Q: How does a small helical binder hold on to a surface where leucines, valines and alanines lie among charged and polar groups? Covering nonpolar side chains is favorable, but stripping water from a charge is costly unless it gains a partner. This site on a DUF433 domain-containing protein poses that problem.

The target sequence is: MVADDRITFNPLQCGGRPCVRGMRIRVSDVLDLLAAGLSHADVVAELPDLEPADVVACLRYASALTARPEAAA

The starting minibinder is: MSERERRIVRIIRRAANEYRRRRGEPPASDAEVARLVRAGGTVADWMLDQGISEEESIEAVTIVVTYMLERERAQ

Backbone model:
């Protein structure tokens, strides 16, 4: 199983950090909201351009990162 | 307690224990697990609804629990 294609890396966007589908939404932005206690529905409401599948993709990406110490720089 | 609730508690406990294990800490107390279920159990519940295995859910929920606990411990 591989990370979802929804995670994008563009040095001209988000400082090259992992973002969602080329938008200016970082994976870390999504994770921070979840950690603050927001449900997946709350996250999508907060960032309406997101889809539920994007939230899953962020979690899968982050999970895979713990399996590989340096997934993407 | 329902079967679904038991699964959520199990996922959260495993995630909290993984976080603590990585830091050489003893397993999470029942009180800490209960608190984390209240704060983040909806994420675990949602992942099960998506058909994600319990094992994969534990890995992902460990990320969320790590973020929660790191935020609490930052001074």
């Amino acid at each position: 199983m591989v990370a979802d294609d929804r995670i994008t890396f563009n040095p001209l966007q988000c400082g090259g950090r992992p973002c969602v589908r080329g938008m200016r939404i970082r994976v870390s932005d999504v994770l921070d909201l979840l950690a603050a206690g927001l449900s997946h529905a709350d996250v999508v409401a907060e960032l309406p351009d997101l889809e539920p599948a994007d939230v899953v993709a962020c979690l899968r990406y982050a999970s895979a990162l713990t399996a590989r110490p340096e997934a993407a720089a | 307690m329902s079967e679904r609730e038991r699964r959520i508690v199990r996922i959260i406990r495993r995630a909290a224990n993984e976080y603590r294990r990585r830091r050489g800490e003893p397993p999470a107390s029942d009180a800490e697990v209960a608190r984390l279920v209240r704060a983040g159990g909806t994420v675990a519940d949602w992942m099960l609804d998506q058909g994600i295995s319990e094992e994969e859910s534990i890995e992902a929920v460990t990320i969320v629990v790590t973020y929660m606990l790191e935020r609490e411990r930052a001074q």

A: Structures and outcomes alike are computed here, with no assay behind them. At the start, the binder's second helix sets W46 against target H40, V55 and V56, and M47 against target L59. Its third helix supplies A60, I63, V64, Y67 and M68 for packing, and E56, E59 and R71 for polar contacts. Each step is built on, and compared with, the best design so far, called the parent sequence.

Q: After V43L, how well does this binder bind?

A: About as well as before, the prediction suggests. Binder V43, in the second helix, only grazes target L34, L38 and L59. Leucine offers these nonpolar neighbors an extra carbon, but the variant cannot be placed reliably enough to tell whether it reaches them. The edit is not kept.

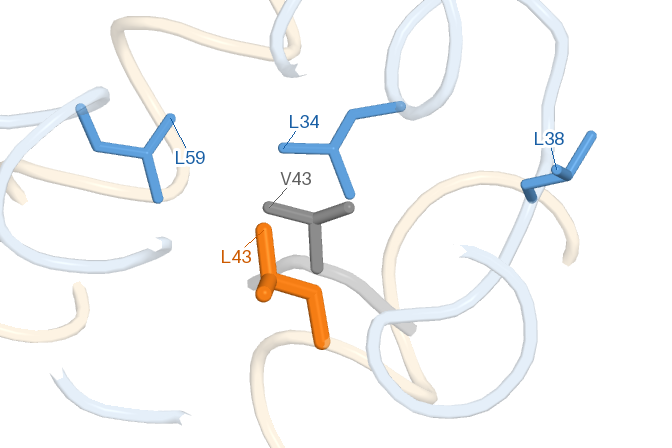
V43L is shown near target L34, L38 and L59, with the old side chain gray, the new one orange and target residues blue. The close-ups each come from a single predicted structure, whose polar contacts are dashed; some don't hold up in repeat predictions, and the text doesn't count them.

Q: How does E56D fare against the target, compared with the parent sequence?

A: It is predicted to fare worse. Binder E56, in the third helix, forms a salt bridge with target R60. Aspartate keeps the charge on a shorter side chain and may reach the arginine less comfortably, though its position is uncertain. Glutamate stays.

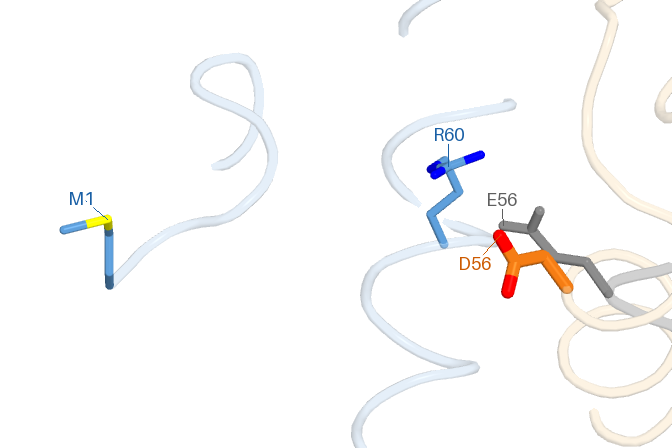
E56D is shown with target M1 and R60.

Q: What change in predicted affinity results from V64S?

A: Predicted affinity falls. Binder V64, in the third helix, rests against target L34. There is no dependable structure for the variant, but a small, polar serine would plausibly cover that leucine less well and leave a hydroxyl in nonpolar surroundings. Valine stays.

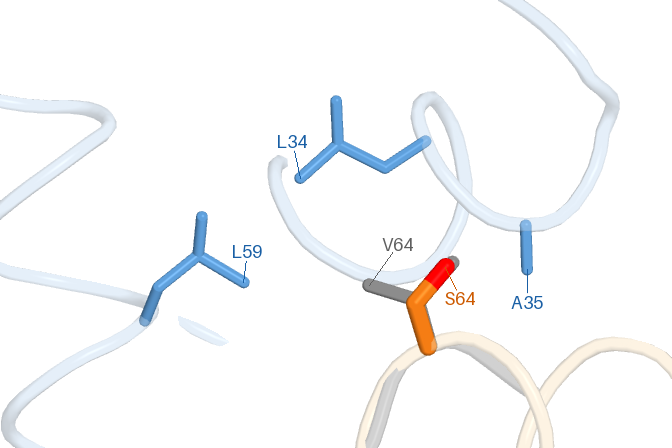
V64S is laid onto the parent's pose, beside target L34, A35 and L59.

Q: Would R71Q strengthen the binder's grip?

A: No, it weakens the predicted grip. Binder R71, late in the third helix, hydrogen bonds to the backbone of target D32 and lies against target A36. Glutamine can also donate a hydrogen bond, but it is shorter and uncharged, so it may not reproduce that arrangement. Its contacts are unresolved, and the edit is dropped.

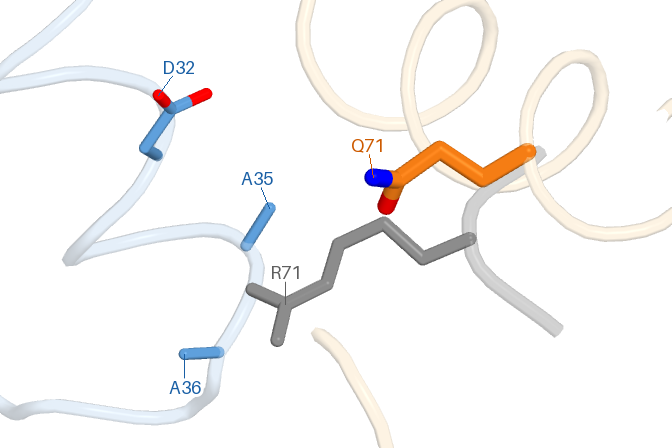
R71Q is shown with target D32, A35 and A36.

Q: If E59Y+V64F were made, would binding suffer?

A: Yes, binding is expected to suffer. In the third helix, binder E59 hydrogen bonds to target S63, while binder V64 meets target L34. Both become bulky aromatics, which could crowd the interface. With no trustworthy pose and neither edit tried alone, the blame cannot be assigned. Neither is kept.

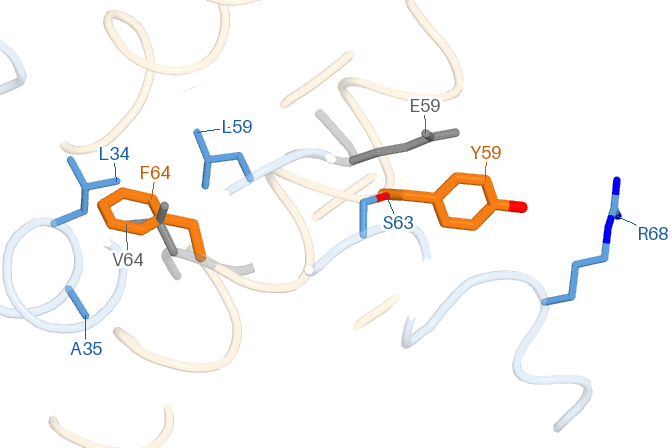
E59Y+V64F is shown with target L34, A35, L59, S63 and R68.

Q: How well does the binder bind after V64F+R71E?

A: Less well than before, by prediction. The ring again replaces the valine beside target L34, and glutamate cannot donate the hydrogen bond that binder R71 gives to the backbone of target D32. It might also be repelled by that aspartate. The new geometry is unclear and either edit could be responsible. The parent sequence stands.

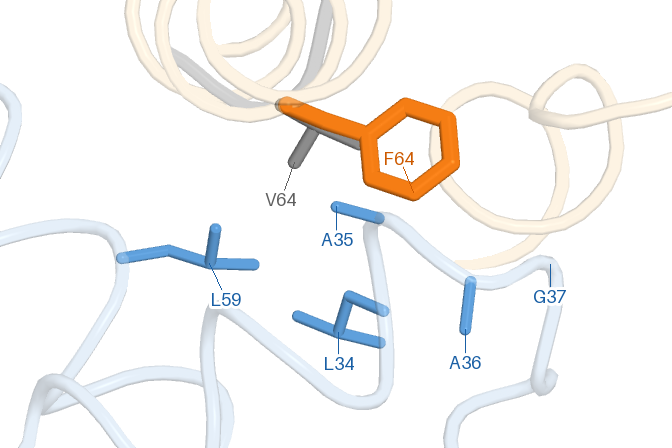
V64F is overlaid on the parent's pose, near target L34, A35, A36, G37 and L59.

Q: How does E59R compare with the parent sequence?

A: It fares about equally in the prediction. The glutamate's hydrogen bond to target S63 gives way to arginine packing against target S63 and A67, while binder R71 loses its contact with target A36. Since either charge is tolerated, that hydrogen bond seems replaceable. The edit is not carried forward.

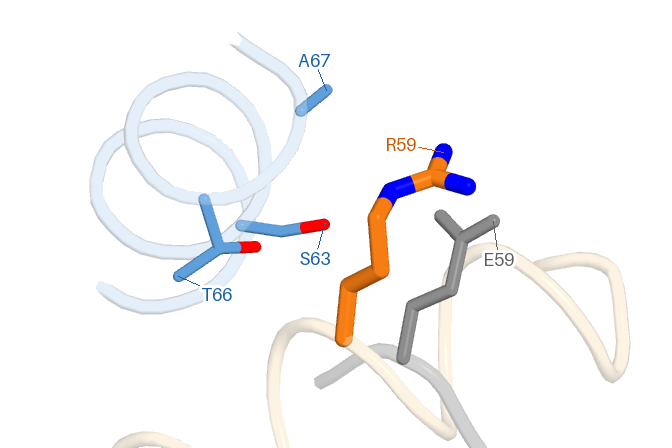
E59R is shown with target S63, T66 and A67.

Q: What does E56R+Y67F do to predicted affinity?

A: Predicted affinity drops. Binder position 56 trades its salt bridge with target R60 for a like charge. Binder Y67, lying on target L31 and A35 from the third helix, keeps its ring but loses its hydroxyl. Charge repulsion is conceivable, but no reliable structure supports it and the edits are not separated. Both are set aside.

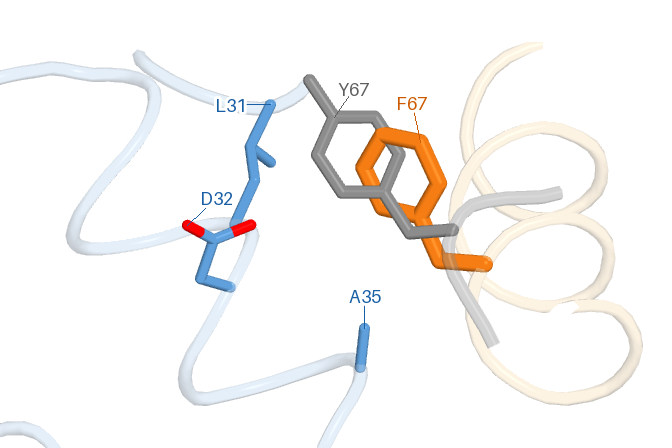
Y67F is shown with target L31, D32 and A35.

Q: Would M47G+E56K tighten the hold on the target?

A: No, predicted binding stays roughly where it is. Glycine removes the second-helix side chain that touches target L59, and lysine reverses the charge facing target R60. Both look costly, so the old contacts do not explain this result, and the new ones are uncertain. It cautions against treating the salt bridge as essential. The parent sequence is unchanged.

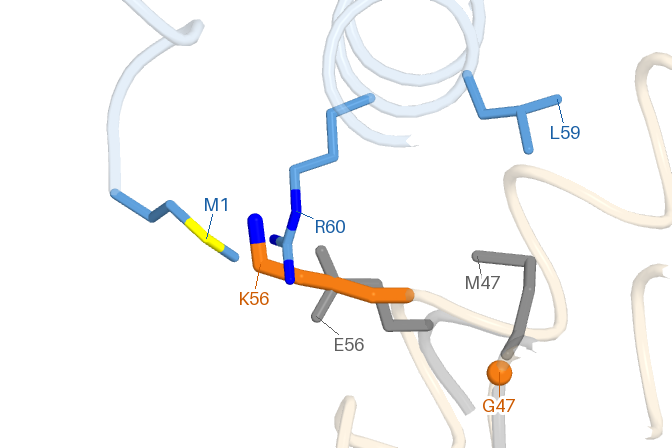
M47G+E56K is laid onto the parent's pose, with target M1, L59 and R60.

Q: Would binding suffer with W46I+Q50L?

A: Yes, predicted binding suffers. Both positions are in the second helix. Binder W46 hydrogen bonds to target H40 and spreads over target H40, V55 and V56, whereas binder Q50 only brushes target V56. Isoleucine has neither the broad ring nor its NH donor, so losing tryptophan is the likelier cause, though the edits come together and the variant's placement is unsure. Neither is retained.

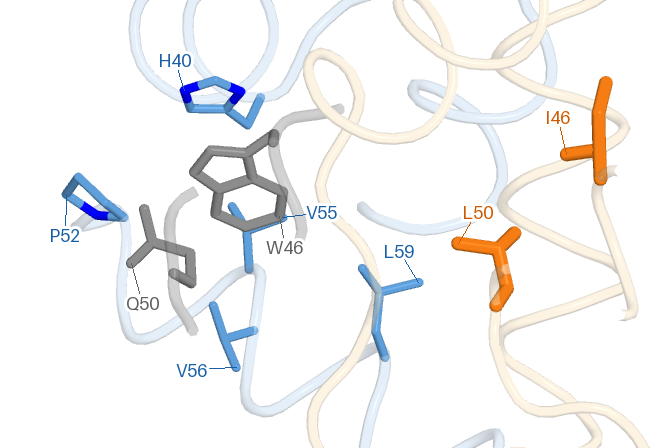
W46I+Q50L is overlaid on the parent's pose, with target H40, P52, V55, V56 and L59.

Q: After M68V, how well does it bind?

A: Probably less well than before, according to the prediction. Binder M68, in the third helix, reaches target A35. Valine is shorter and branches next to the backbone, which helices tend to disfavor. Either feature could matter, and no firm pose distinguishes them. Methionine stays.

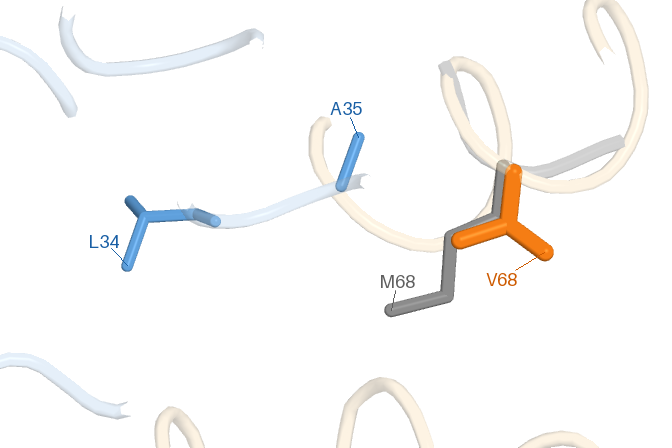
M68V is laid onto the parent's pose, beside target L34 and A35.

Q: How does the E56W+M68N variant fare?

A: It is computed to fare worse. Tryptophan cannot make binder E56's salt bridge with target R60, and asparagine offers target A35 a short polar amide in place of a flexible nonpolar chain. The latter would fit the loss with M68V, but the contributions cannot be separated and the new contacts are unknown. The starting design remains the parent sequence.

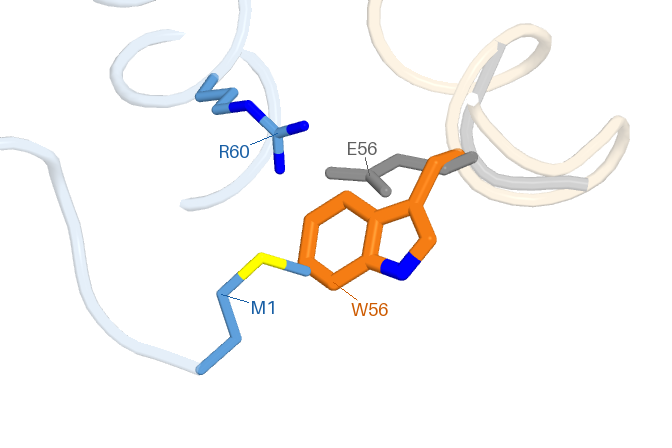
E56W is overlaid on the parent's pose, with target M1 and R60.

Q: How does predicted affinity respond to I63V+Y67R?

A: Predicted affinity rises sharply. In the third helix, binder I63 contacts target L31, A62, S63 and T66, and the smaller valine keeps all of these except T66. Binder R67 preserves the tyrosine's packing on target L31 and A35, extends to target S28 and D32, and forms a salt bridge with that aspartate.

Arginine seems suited to this mixed patch, since its hydrocarbon stem can cover nonpolar surface while its tip pairs with the acid. Still, neither edit is tried alone, so the gain belongs to the pair. Both enter the parent sequence.

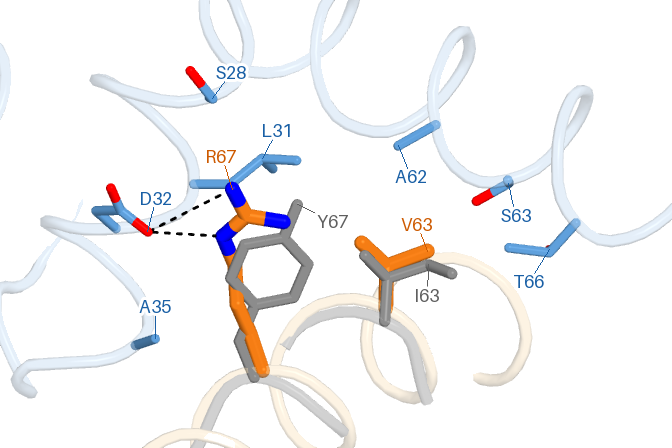
I63V+Y67R is shown with target S28, L31, D32, A35, A62, S63 and T66.

Q: Would A60L strengthen the grip on the target?

A: Yes, it greatly strengthens predicted binding. Binder A60, in the third helix, offers only a methyl group to target L59. Leucine keeps that contact and also reaches target R60. It probably fills space that alanine leaves open, burying more nonpolar surface. As a lone edit it can take the credit, and it is carried forward.

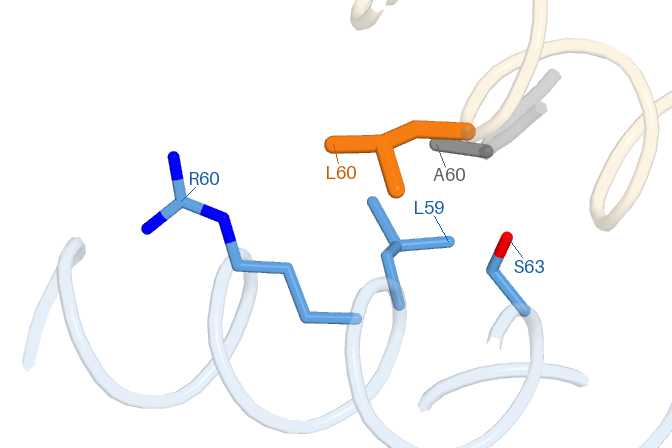
A60L is shown with target L59, R60 and S63.

Q: If V43G+V63Y were made, would binding suffer?

A: Yes, predicted binding suffers badly. In the current parent sequence, binder V63 nestles among target L31, L59, A62 and S63. Tyrosine keeps target L31 and A62 and gains T66, but loses L59 and S63. Glycine at binder position 43 exchanges faint contact with target L34 and L38 for faint contact with target H40.

The changes spread further. Binder W46 loses its hydrogen bond to target H40 and its contact with target V56, while picking up target V44. Binder Q50 now meets target V56, and binder R67 leaves target L31. An oversized ring may shift the binder, glycine may loosen the second helix, or both. Neither edit is kept.

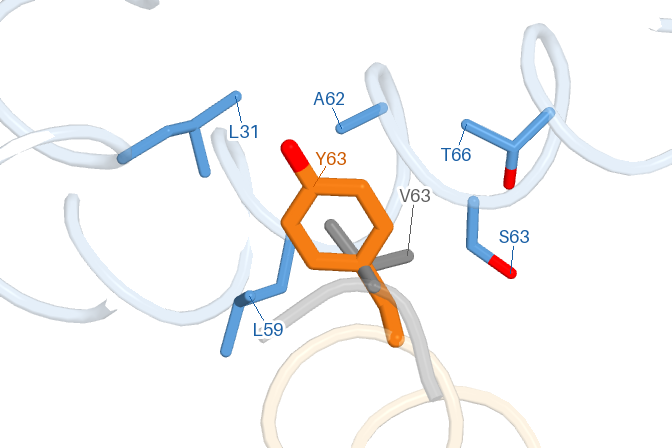
V63Y is shown with target L31, L59, A62, S63 and T66.

Q: How well does the binder bind after I52T?

A: It is expected to bind about as well as before. Binder I52 sits in a loop and leans on target V56, whereas threonine makes no lasting contact with the target. That contact appears dispensable, perhaps because binder W46 also covers the same valine. Isoleucine stays.

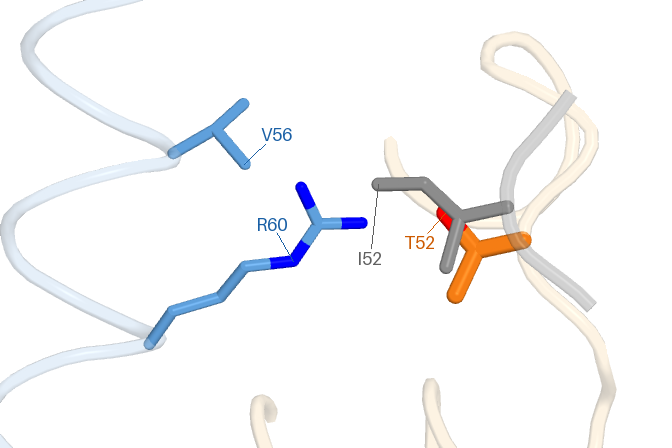
I52T is shown with target V56 and R60.

Q: How does M47L fare compared with the parent sequence?

A: It is predicted to fare better. In this parent sequence, binder M47 in the second helix only skims target L59, while leucine packs against it. A branched, less flexible side chain may fit more snugly there. The neutral result of M47G+E56K, though in an earlier background, is consistent with methionine contributing little. M47L is kept.

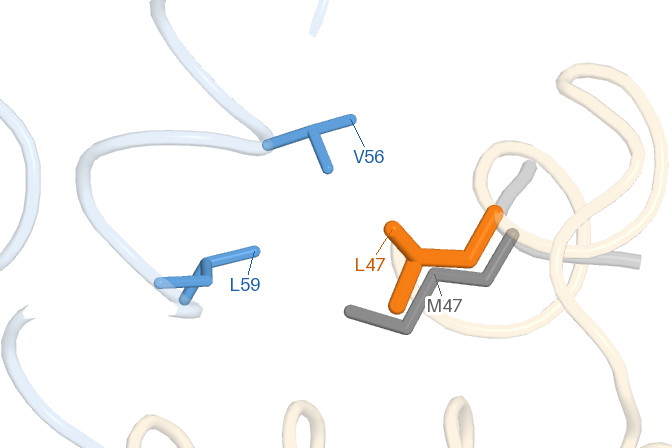
M47L is shown with target V56 and L59.

Q: Which design ranks best overall?

A: The one carrying M47L+A60L+I63V+Y67R. It ranks far above the start and its interface is predicted with confidence, although whether it really binds is unknown.

Its sequence is: MSERERRIVRIIRRAANEYRRRRGEPPASDAEVARLVRAGGTVADWLLDQGISEEESIELVTVVVTRMLERERAQ

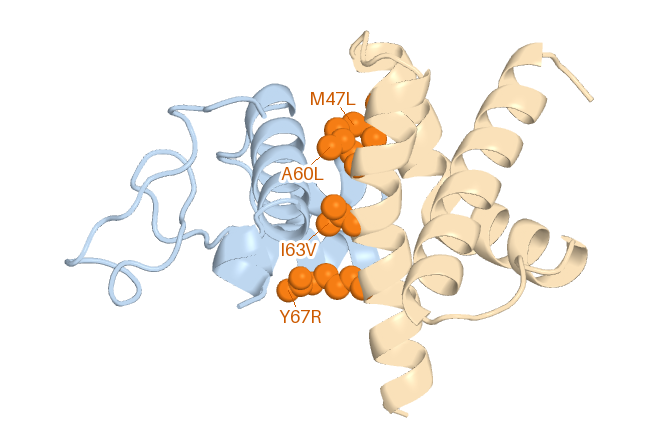
The whole final complex is shown with the target pale blue, the binder pale orange and the side chains that differ from the start as orange spheres.

Q: What does this target want from a binder?

A: The predictions favor a closely fitted nonpolar core with polar partners around it. Leucines at binder positions 47 and 60 both meet target L59, and each improves predicted binding as a single edit, position 60 by a wide margin. Binder V63 and R67 are favored as a pair, with a compact side chain among target L31, L59, A62 and S63, and a long positive one lying across target L31 and A35 to pair with target D32.

They also favor keeping binder V64 against target L34, binder M68 against target A35, and probably binder W46, with its broad ring and hydrogen bond to target H40. Glutamate is preferred to aspartate at binder position 56, opposite target R60, though the salt bridge does not appear indispensable. Binder positions 43, 52 and 59 tolerate the single edits tried.

The predictions argue against a small polar residue at binder position 64 and shorter side chains at 68 or 71, even though binder R71 is not among the final contacts. Bulky aromatics at binder positions 63 and 64 also look best avoided, with the caution that this evidence comes only from paired edits.